# Side-chain swaps in a minibinder against an Intrasporangiaceae transferase

The target is a transferase from an Intrasporangiaceae bacterium, or possibly one domain of it.

Target sequence: MPRKKYVEIEADDGTLHTYAYHPNGDGLVERGATVDASSRIAPGAYVDRGARVARSVRIGEGAWIDEDAVIGDGAVIGSAAHIGRGAVVGTRAVIGPRVKVGAGAKVVAGSTIESDAFVPAGRVAREGQLTRPKAA

Starting binder sequence: PSNEVKEYMIKIDHNVKKFISRYSEISDDPMIEILEKELDEFMASSSLEDIRKIASIINEMLSRVNEFQKLISTIKRYIEELKEQIDKELQ

Computed backbone of the complex, before any changes:
Amino acid sequence: MPRKKYVEIEADDGTLHTYAYHPNGDGLVERGATVDASSRIAPGAYVDRGARVARSVRIGEGAWIDEDAVIGDGAVIGSAAHIGRGAVVGTRAVIGPRVKVGAGAKVVAGSTIESDAFVPAGRVAREGQLTRPKAA
Amino acid sequence: PSNEVKEYMIKIDHNVKKFISRYSEISDDPMIEILEKELDEFMASSSLEDIRKIASIINEMLSRVNEFQKLISTIKRYIEELKEQIDKELQ
Repeated sequence: MPRKKYVEIEADDGTLHTYAYHPNGDGLVERGATVDASSRIAPGAYVDRGARVARSVRIGEGAWIDEDAVIGDGAVIGSAAHIGRGAVVGTRAVIGPRVKVGAGAKVVAGSTIESDAFVPAGRVAREGQLTRPKAA
Repeated sequence: PSNEVKEYMIKIDHNVKKFISRYSEISDDPMIEILEKELDEFMASSSLEDIRKIASIINEMLSRVNEFQKLISTIKRYIEELKEQIDKELQ
């Protein structure tokens, strides 16, 4: 049987969420999400409704871009990472594999977040060669 | 596996990920890591026998969480009754 154009997933509240395969990478993008055509969404990844994925983003296999999350130009999202509801990943930020970015958290532009790290909900995370240290 | 099987796997995967995310906010239960591992193996499987086997393991793990549902409902009912009684006493 040919693959269906859309995949419907029932949520815990009984509502149906409709996903389409993204041409660049074959990952799943929900109706109501905005993903630039230049961005790659790898197989097994999800981009949920309200999320916005800007240009030249790469989203790794099995990553989950949760509702209303914002992914800036040129960001890299590692495999199996979870970008929580309404979280913001700045331009050119690099999120390592299996990183969990909590709801509403913000990753500063250009930052690199190491594999397996956890950014608590609502927190601002920064790390990078281009950011001046607060204490120095 | 057929496209129909893959669609069910996708439905399971996304919902288990949502469960893991929500449960990890309130618990450090070691089951969370085990479930993440089983889900990864589930989604990487290409054998129908392996898919069925791992799905059964995931289902069994989730059933253990489900067993507390009646107990939680009972506790919540008593908490609500307590809050009502406190409100009466503060009037």

Every effect reported here rests on a computed rating of a predicted interface, so neither structures nor outcomes are measured.

## Trial 1

The starting binder, the first template, receives three swaps: aspartate 13 to glycine, asparagine 15 to aspartate and lysine 18 to leucine, all in helix 1. Asp13 hydrogen-bonds to target Tyr46, Asn15 grazes target Ile9 and Glu10, and Lys18 pairs with target Asp12 while touching Trp64.

The predicted effect is strongly negative. No reliable pose emerges; lost polar contacts or a helix loosened by glycine could be responsible.

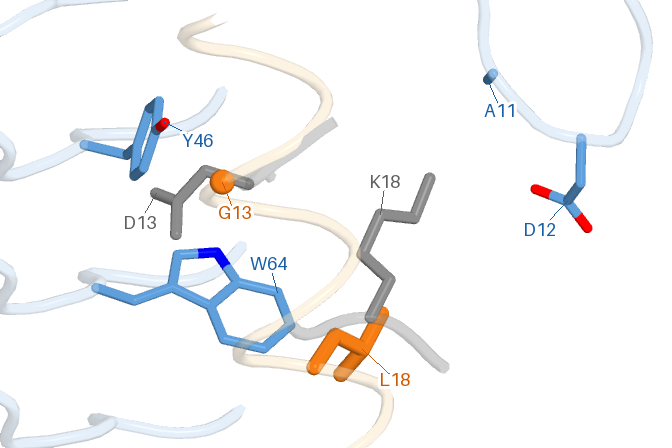
Lysine 18 to leucine and aspartate 13 to glycine, overlaid on the template's pose, with old side chains gray, new ones orange and target Asp12, Tyr46 and Trp64 blue. Dashes in these pictures mark polar contacts in a single prediction; the discussion ignores those that don't recur across predictions.

## Trial 2

Helix 1 changes glutamate 4 to aspartate, isoleucine 10 to methionine and asparagine 15 to lysine. Glu4 rests on target Met1, Ile10 on target Leu28 and Tyr46, and Asn15 lies near target Ile9.

The variant scores below the template. Lys15 engages target Ile9 and the Glu10 backbone, but Asp4 and Met10 give up their predecessors' packing, and binder Lys18 loses its salt bridge. These losses may outweigh the gains.

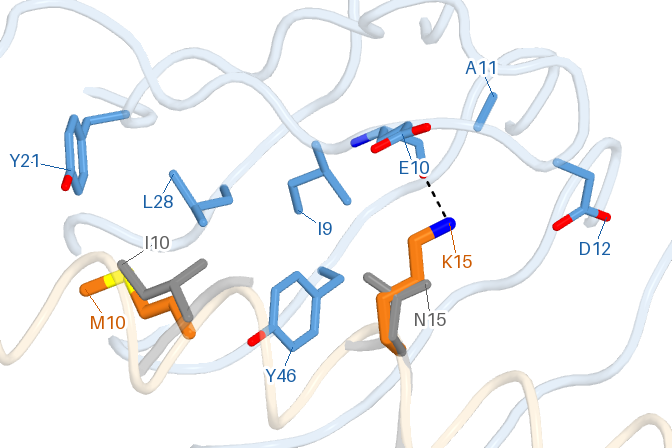
Isoleucine 10 to methionine and asparagine 15 to lysine, with target Ile9, Glu10, Leu28 and Tyr46.

## Trial 3

The swap is histidine 14 to tyrosine, in helix 1. The histidine lies against target Ile9 and Tyr46 and hydrogen-bonds to Tyr19 and Asp48.

Predicted affinity is lower. Tyr14 contacts target Ile9, His17, Tyr19 and Tyr46 but makes neither hydrogen bond, suggesting that extra aromatic surface cannot replace polar pairing here.

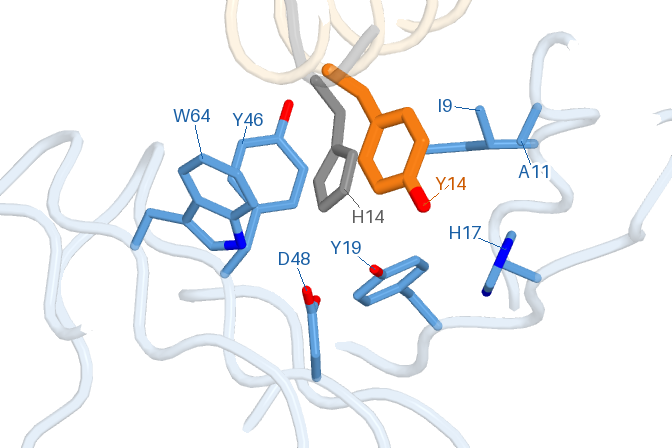
Histidine 14 to tyrosine, among target Ile9, Tyr19, Tyr46 and Asp48.

## Trial 4

This trial combines glutamate 7 to histidine, asparagine 15 to isoleucine and lysine 18 to glycine. Glu7 and Lys18 form salt bridges with target Lys4 and Asp12, respectively, while Asn15 only brushes the target.

Predicted binding is greatly reduced, and the binder cannot be placed with confidence. Removing two charge pairs is a plausible cause, though no swap is isolated.

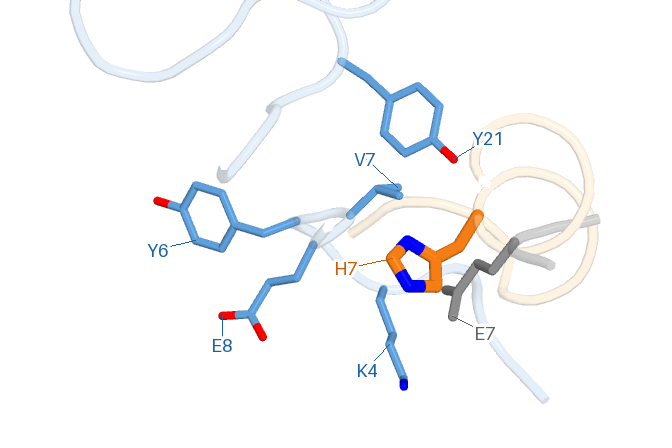
Glutamate 7 to histidine, overlaid on the template's pose beside target Lys4, Tyr6 and Val7.

## Trial 5

Helix 1 changes lysine 17 to histidine. The lysine hydrogen-bonds to the backbone of target Gly62 and leans on Trp64.

The predicted effect is positive, and this variant becomes the template. His17 keeps only the Trp64 contact, but binder Lys11 gains a hydrogen bond to the target Glu8 backbone and binder Tyr78 meets target Glu10. The benefit may come from a shift in seating, which also costs binder Lys18 its salt bridge.

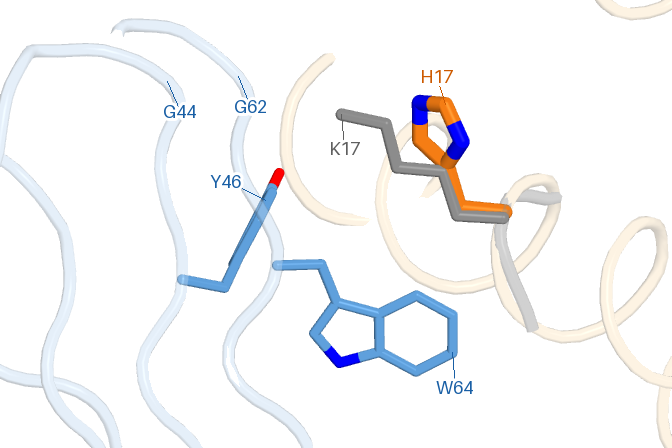
Lysine 17 to histidine, near target Gly62 and Trp64.

## Trial 6

The swap is asparagine 15 to leucine. In the current template, Asn15 hydrogen-bonds to the backbone of target Glu10.

The variant scores far below the template and has no dependable pose. Leucine's side chain cannot make that bond, which may matter in this particular template.

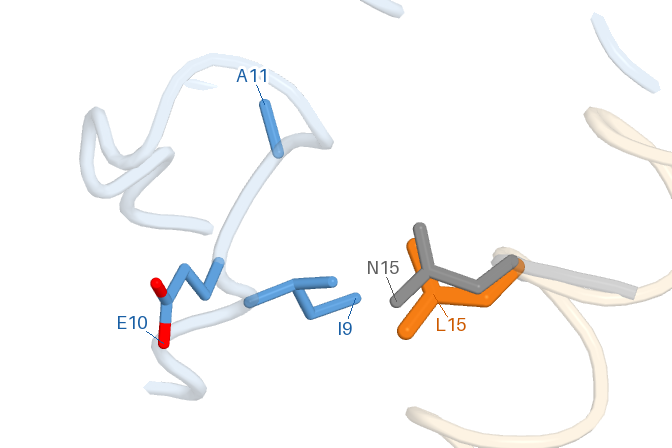
Asparagine 15 to leucine, beside target Ile9, Glu10 and Ala11.

## Trial 7

Changing glutamate 7 to leucine replaces a helix 1 residue that lies along target Lys4 and forms a salt bridge with it.

The swap is expected to hurt badly. Leu7 touches target Val7 instead, and this hydrophobic contact apparently cannot make up for the charge pair.

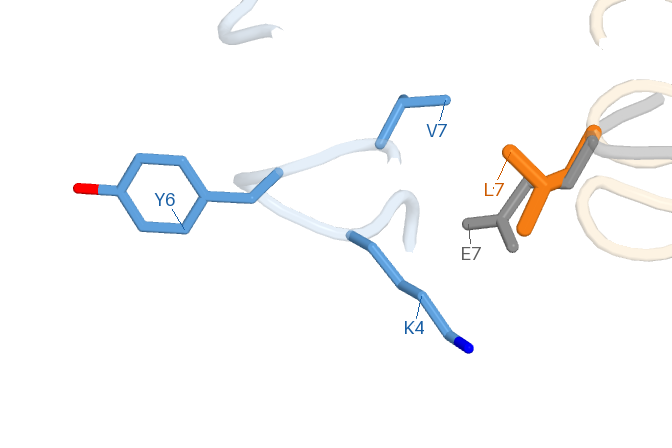
Glutamate 7 to leucine, with target Lys4, Tyr6 and Val7.

## Trial 8

Swapping glutamate 7 to aspartate shortens the partner of target Lys4 by one methylene while keeping its charge.

Predicted affinity is much lower, with no trustworthy placement of the binder. Charge alone seems insufficient, and glutamate's reach may allow a more favorable pairing.

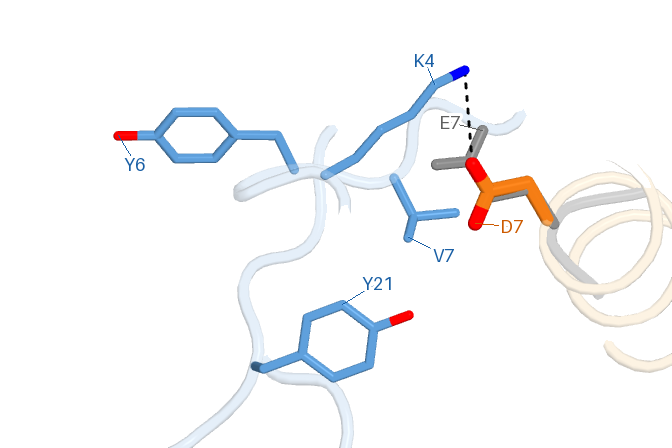
Glutamate 7 to aspartate, with target Lys4, Val7 and Tyr21.

## Trial 9

The swaps are histidine 14 to lysine, asparagine 15 to leucine and serine 46 to aspartate. His14 contacts target Ile9, Tyr46 and Trp64 and hydrogen-bonds to Tyr19. Asn15 bonds to the target Glu10 backbone, and Ser46, in a binder loop, has no stable contact.

Predicted binding is improved, and all three swaps enter the template. Lys14 runs along target Ile9, Tyr19 and Tyr46 and forms a salt bridge with Asp48. Leu15 settles on target Ile9, while Asp46 stays unengaged. Because Leu15 alone is unfavorable, its effect evidently depends on the accompanying swaps. Lysine plausibly suits this site, offering methylenes to the nonpolar surfaces and an amine to the acid.

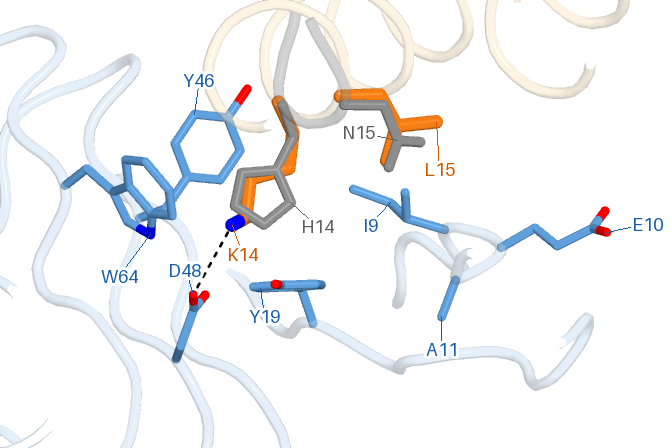
Histidine 14 to lysine and asparagine 15 to leucine, with target Ile9, Tyr19, Tyr46 and Asp48.

## Trial 10

Changing lysine 14 to alanine trims the side chain that spans target Ile9, Tyr19, Tyr46 and Asp48.

The predicted effect is large and negative. Ala14 reaches only Tyr46, and binder Ile10 loses its hold on that tyrosine. This suggests that Lys14 anchors the helix through its length, its charge or both.

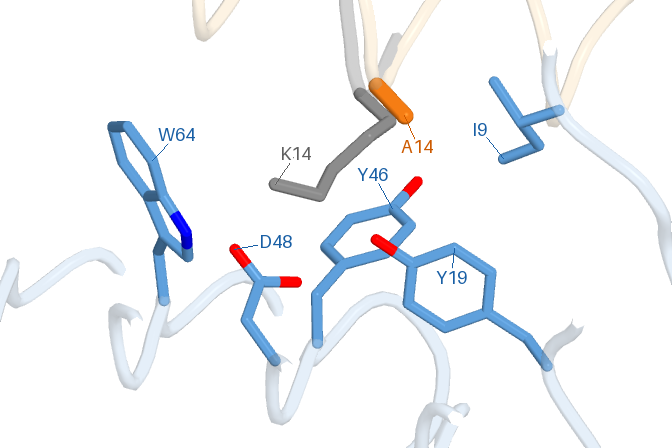
Lysine 14 to alanine, facing target Ile9, Tyr19, Tyr46 and Asp48.

## Trial 11

This trial combines asparagine 3 to glutamate, lysine 14 to tyrosine and serine 47 to glutamate. Asn3, early in helix 1, hydrogen-bonds to the target Met1 backbone and touches Pro2 and Arg3. Lys14 pairs with target Asp48, and loop residue Ser47 makes no lasting contact.

Predicted affinity is far lower. Glu3 retains only Arg3, and Glu47 finds no partner. Tyr14 preserves the packing and hydrogen-bonds to target Tyr19 and Tyr46, so the missing Asp48 bridge and Met1 bond are the likelier causes.

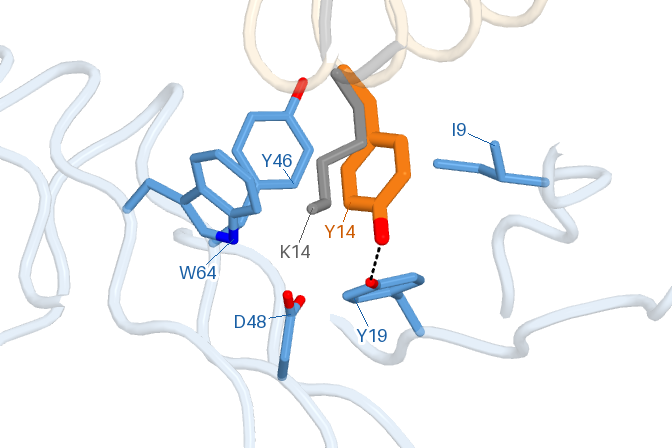
Lysine 14 to tyrosine, with target Tyr19, Tyr46 and Asp48.

## Trial 12

The swaps are asparagine 3 to glutamate, glutamate 7 to aspartate and lysine 14 to tyrosine. The old residues make polar contacts with target Met1, Lys4 and Asp48, respectively.

This combination scores far below the template. Asp7 does pair with Lys4 here, but the Met1 hydrogen bond and Asp48 bridge disappear, and binder Ile10 no longer packs against target Tyr46. Any of these losses could contribute.

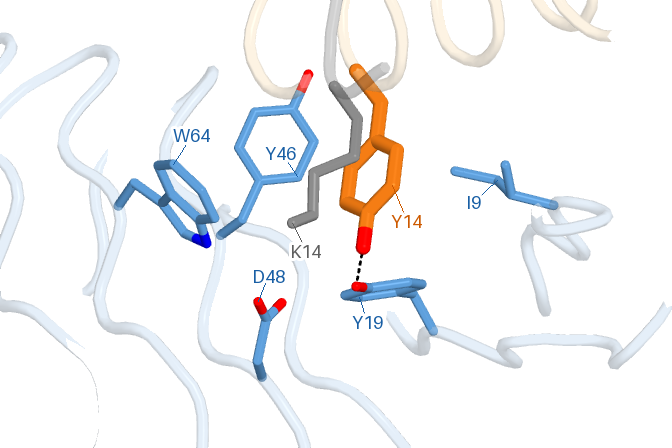
Lysine 14 to tyrosine, among target Ile9, Tyr46, Asp48 and Trp64.

## Trial 13

Helix 1 changes arginine 22 to phenylalanine. The arginine forms a salt bridge with Asp12 in a target loop.

Predicted binding is sharply reduced, and the pose becomes uncertain. A neutral ring cannot complement the carboxylate, so this bridge probably helps secure the far end of the helix.

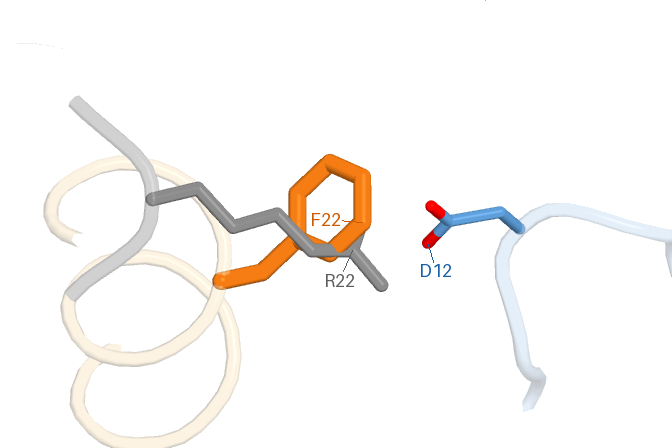
Arginine 22 to phenylalanine, overlaid on the template's pose next to target Asp12.

## Trial 14

The swaps are lysine 14 to arginine, glutamate 36 to arginine in helix 2, and lysine 70 to arginine in helix 4. Lys14 pairs with target Asp48, Glu36 pairs with target Lys100, and Lys70 skims target Asp12.

Together they are expected to hurt considerably. Arg14 keeps the Asp48 bridge and Arg70 remains peripheral, but Arg36 loses Lys100, and binder Ile10 shifts its packing from target Tyr46 to Tyr21. Charge reversal at position 36 or added bulk at position 14 may be responsible.

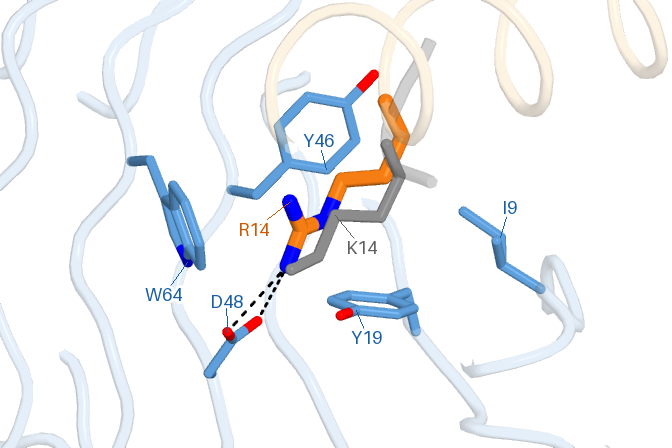
Lysine 14 to arginine, with target Ile9, Tyr46, Asp48 and Trp64.

## Trial 15

Swapping histidine 17 to lysine restores the starting residue. In the current template, His17 makes only glancing contact with target Trp64.

The variant scores above the template and replaces it. Lys17 regains Trp64 and the hydrogen bond to the target Gly62 backbone, while binder Asp13 and Lys14 gain packing against target Tyr46 and Trp64, respectively. The contrast with trial 5 suggests that the preferred residue depends on its neighbors, probably positions 14 and 15.

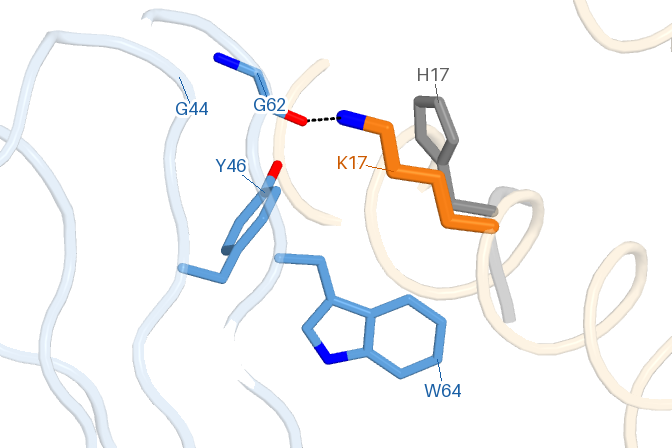
Histidine 17 to lysine, near target Tyr46, Gly62 and Trp64.

## Trial 16

A binder loop changes aspartate 28 to glutamate. The aspartate lightly touches target Lys134.

Predicted binding is essentially unchanged, and the template is retained. Glu28 merely grazes target Ala135 and Ala136, consistent with a position that contributes little.

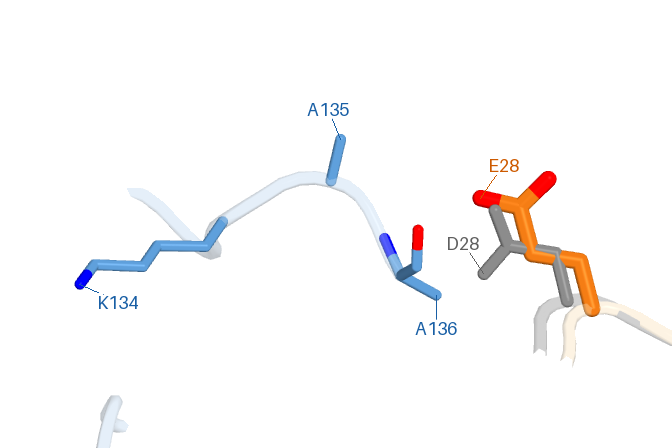
Aspartate 28 to glutamate, beside target Lys134, Ala135 and Ala136.

## Final design and predicted preferences

The best design comes from trial 15: PSNEVKEYMIKIDKLVKKFISRYSEISDDPMIEILEKELDEFMASDSLEDIRKIASIINEMLSRVNEFQKLISTIKRYIEELKEQIDKELQ

It carries Lys14, Leu15 and Asp46, has a confidently modelled interface and scores far above the starting binder.

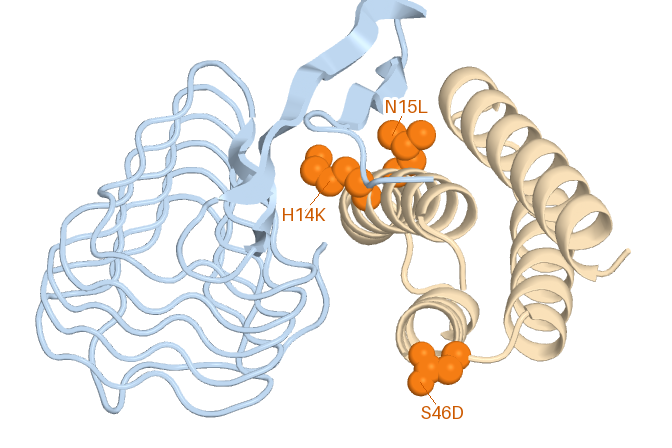
The final complex, with the target pale blue, the binder pale orange and side chains that differ from the start as orange spheres.

The predictions favor an interface carried by binder helix 1, with complementary charges along its length: glutamate at position 7 for target Lys4, lysine at 14 for target Asp48, and arginine at 22 for target Asp12. Between these, they favor nonpolar packing, with Ile10 on target Leu28 and Tyr46 and the Lys14 chain against target Ile9, Tyr46 and Trp64. Alongside Lys14, leucine is accommodated at position 15 and lysine is preferred to histidine at 17. Binder Asn3 and Lys11 bond to the target backbone, Glu36 pairs with target Lys100, and helix 4 residues Thr74, Arg77 and Tyr78 engage target Glu10, although none of these is tested alone.

The predictions argue against shortening or neutralizing Glu7, placing alanine or tyrosine at position 14, trading Arg22 for phenylalanine, and introducing Leu15 on its own.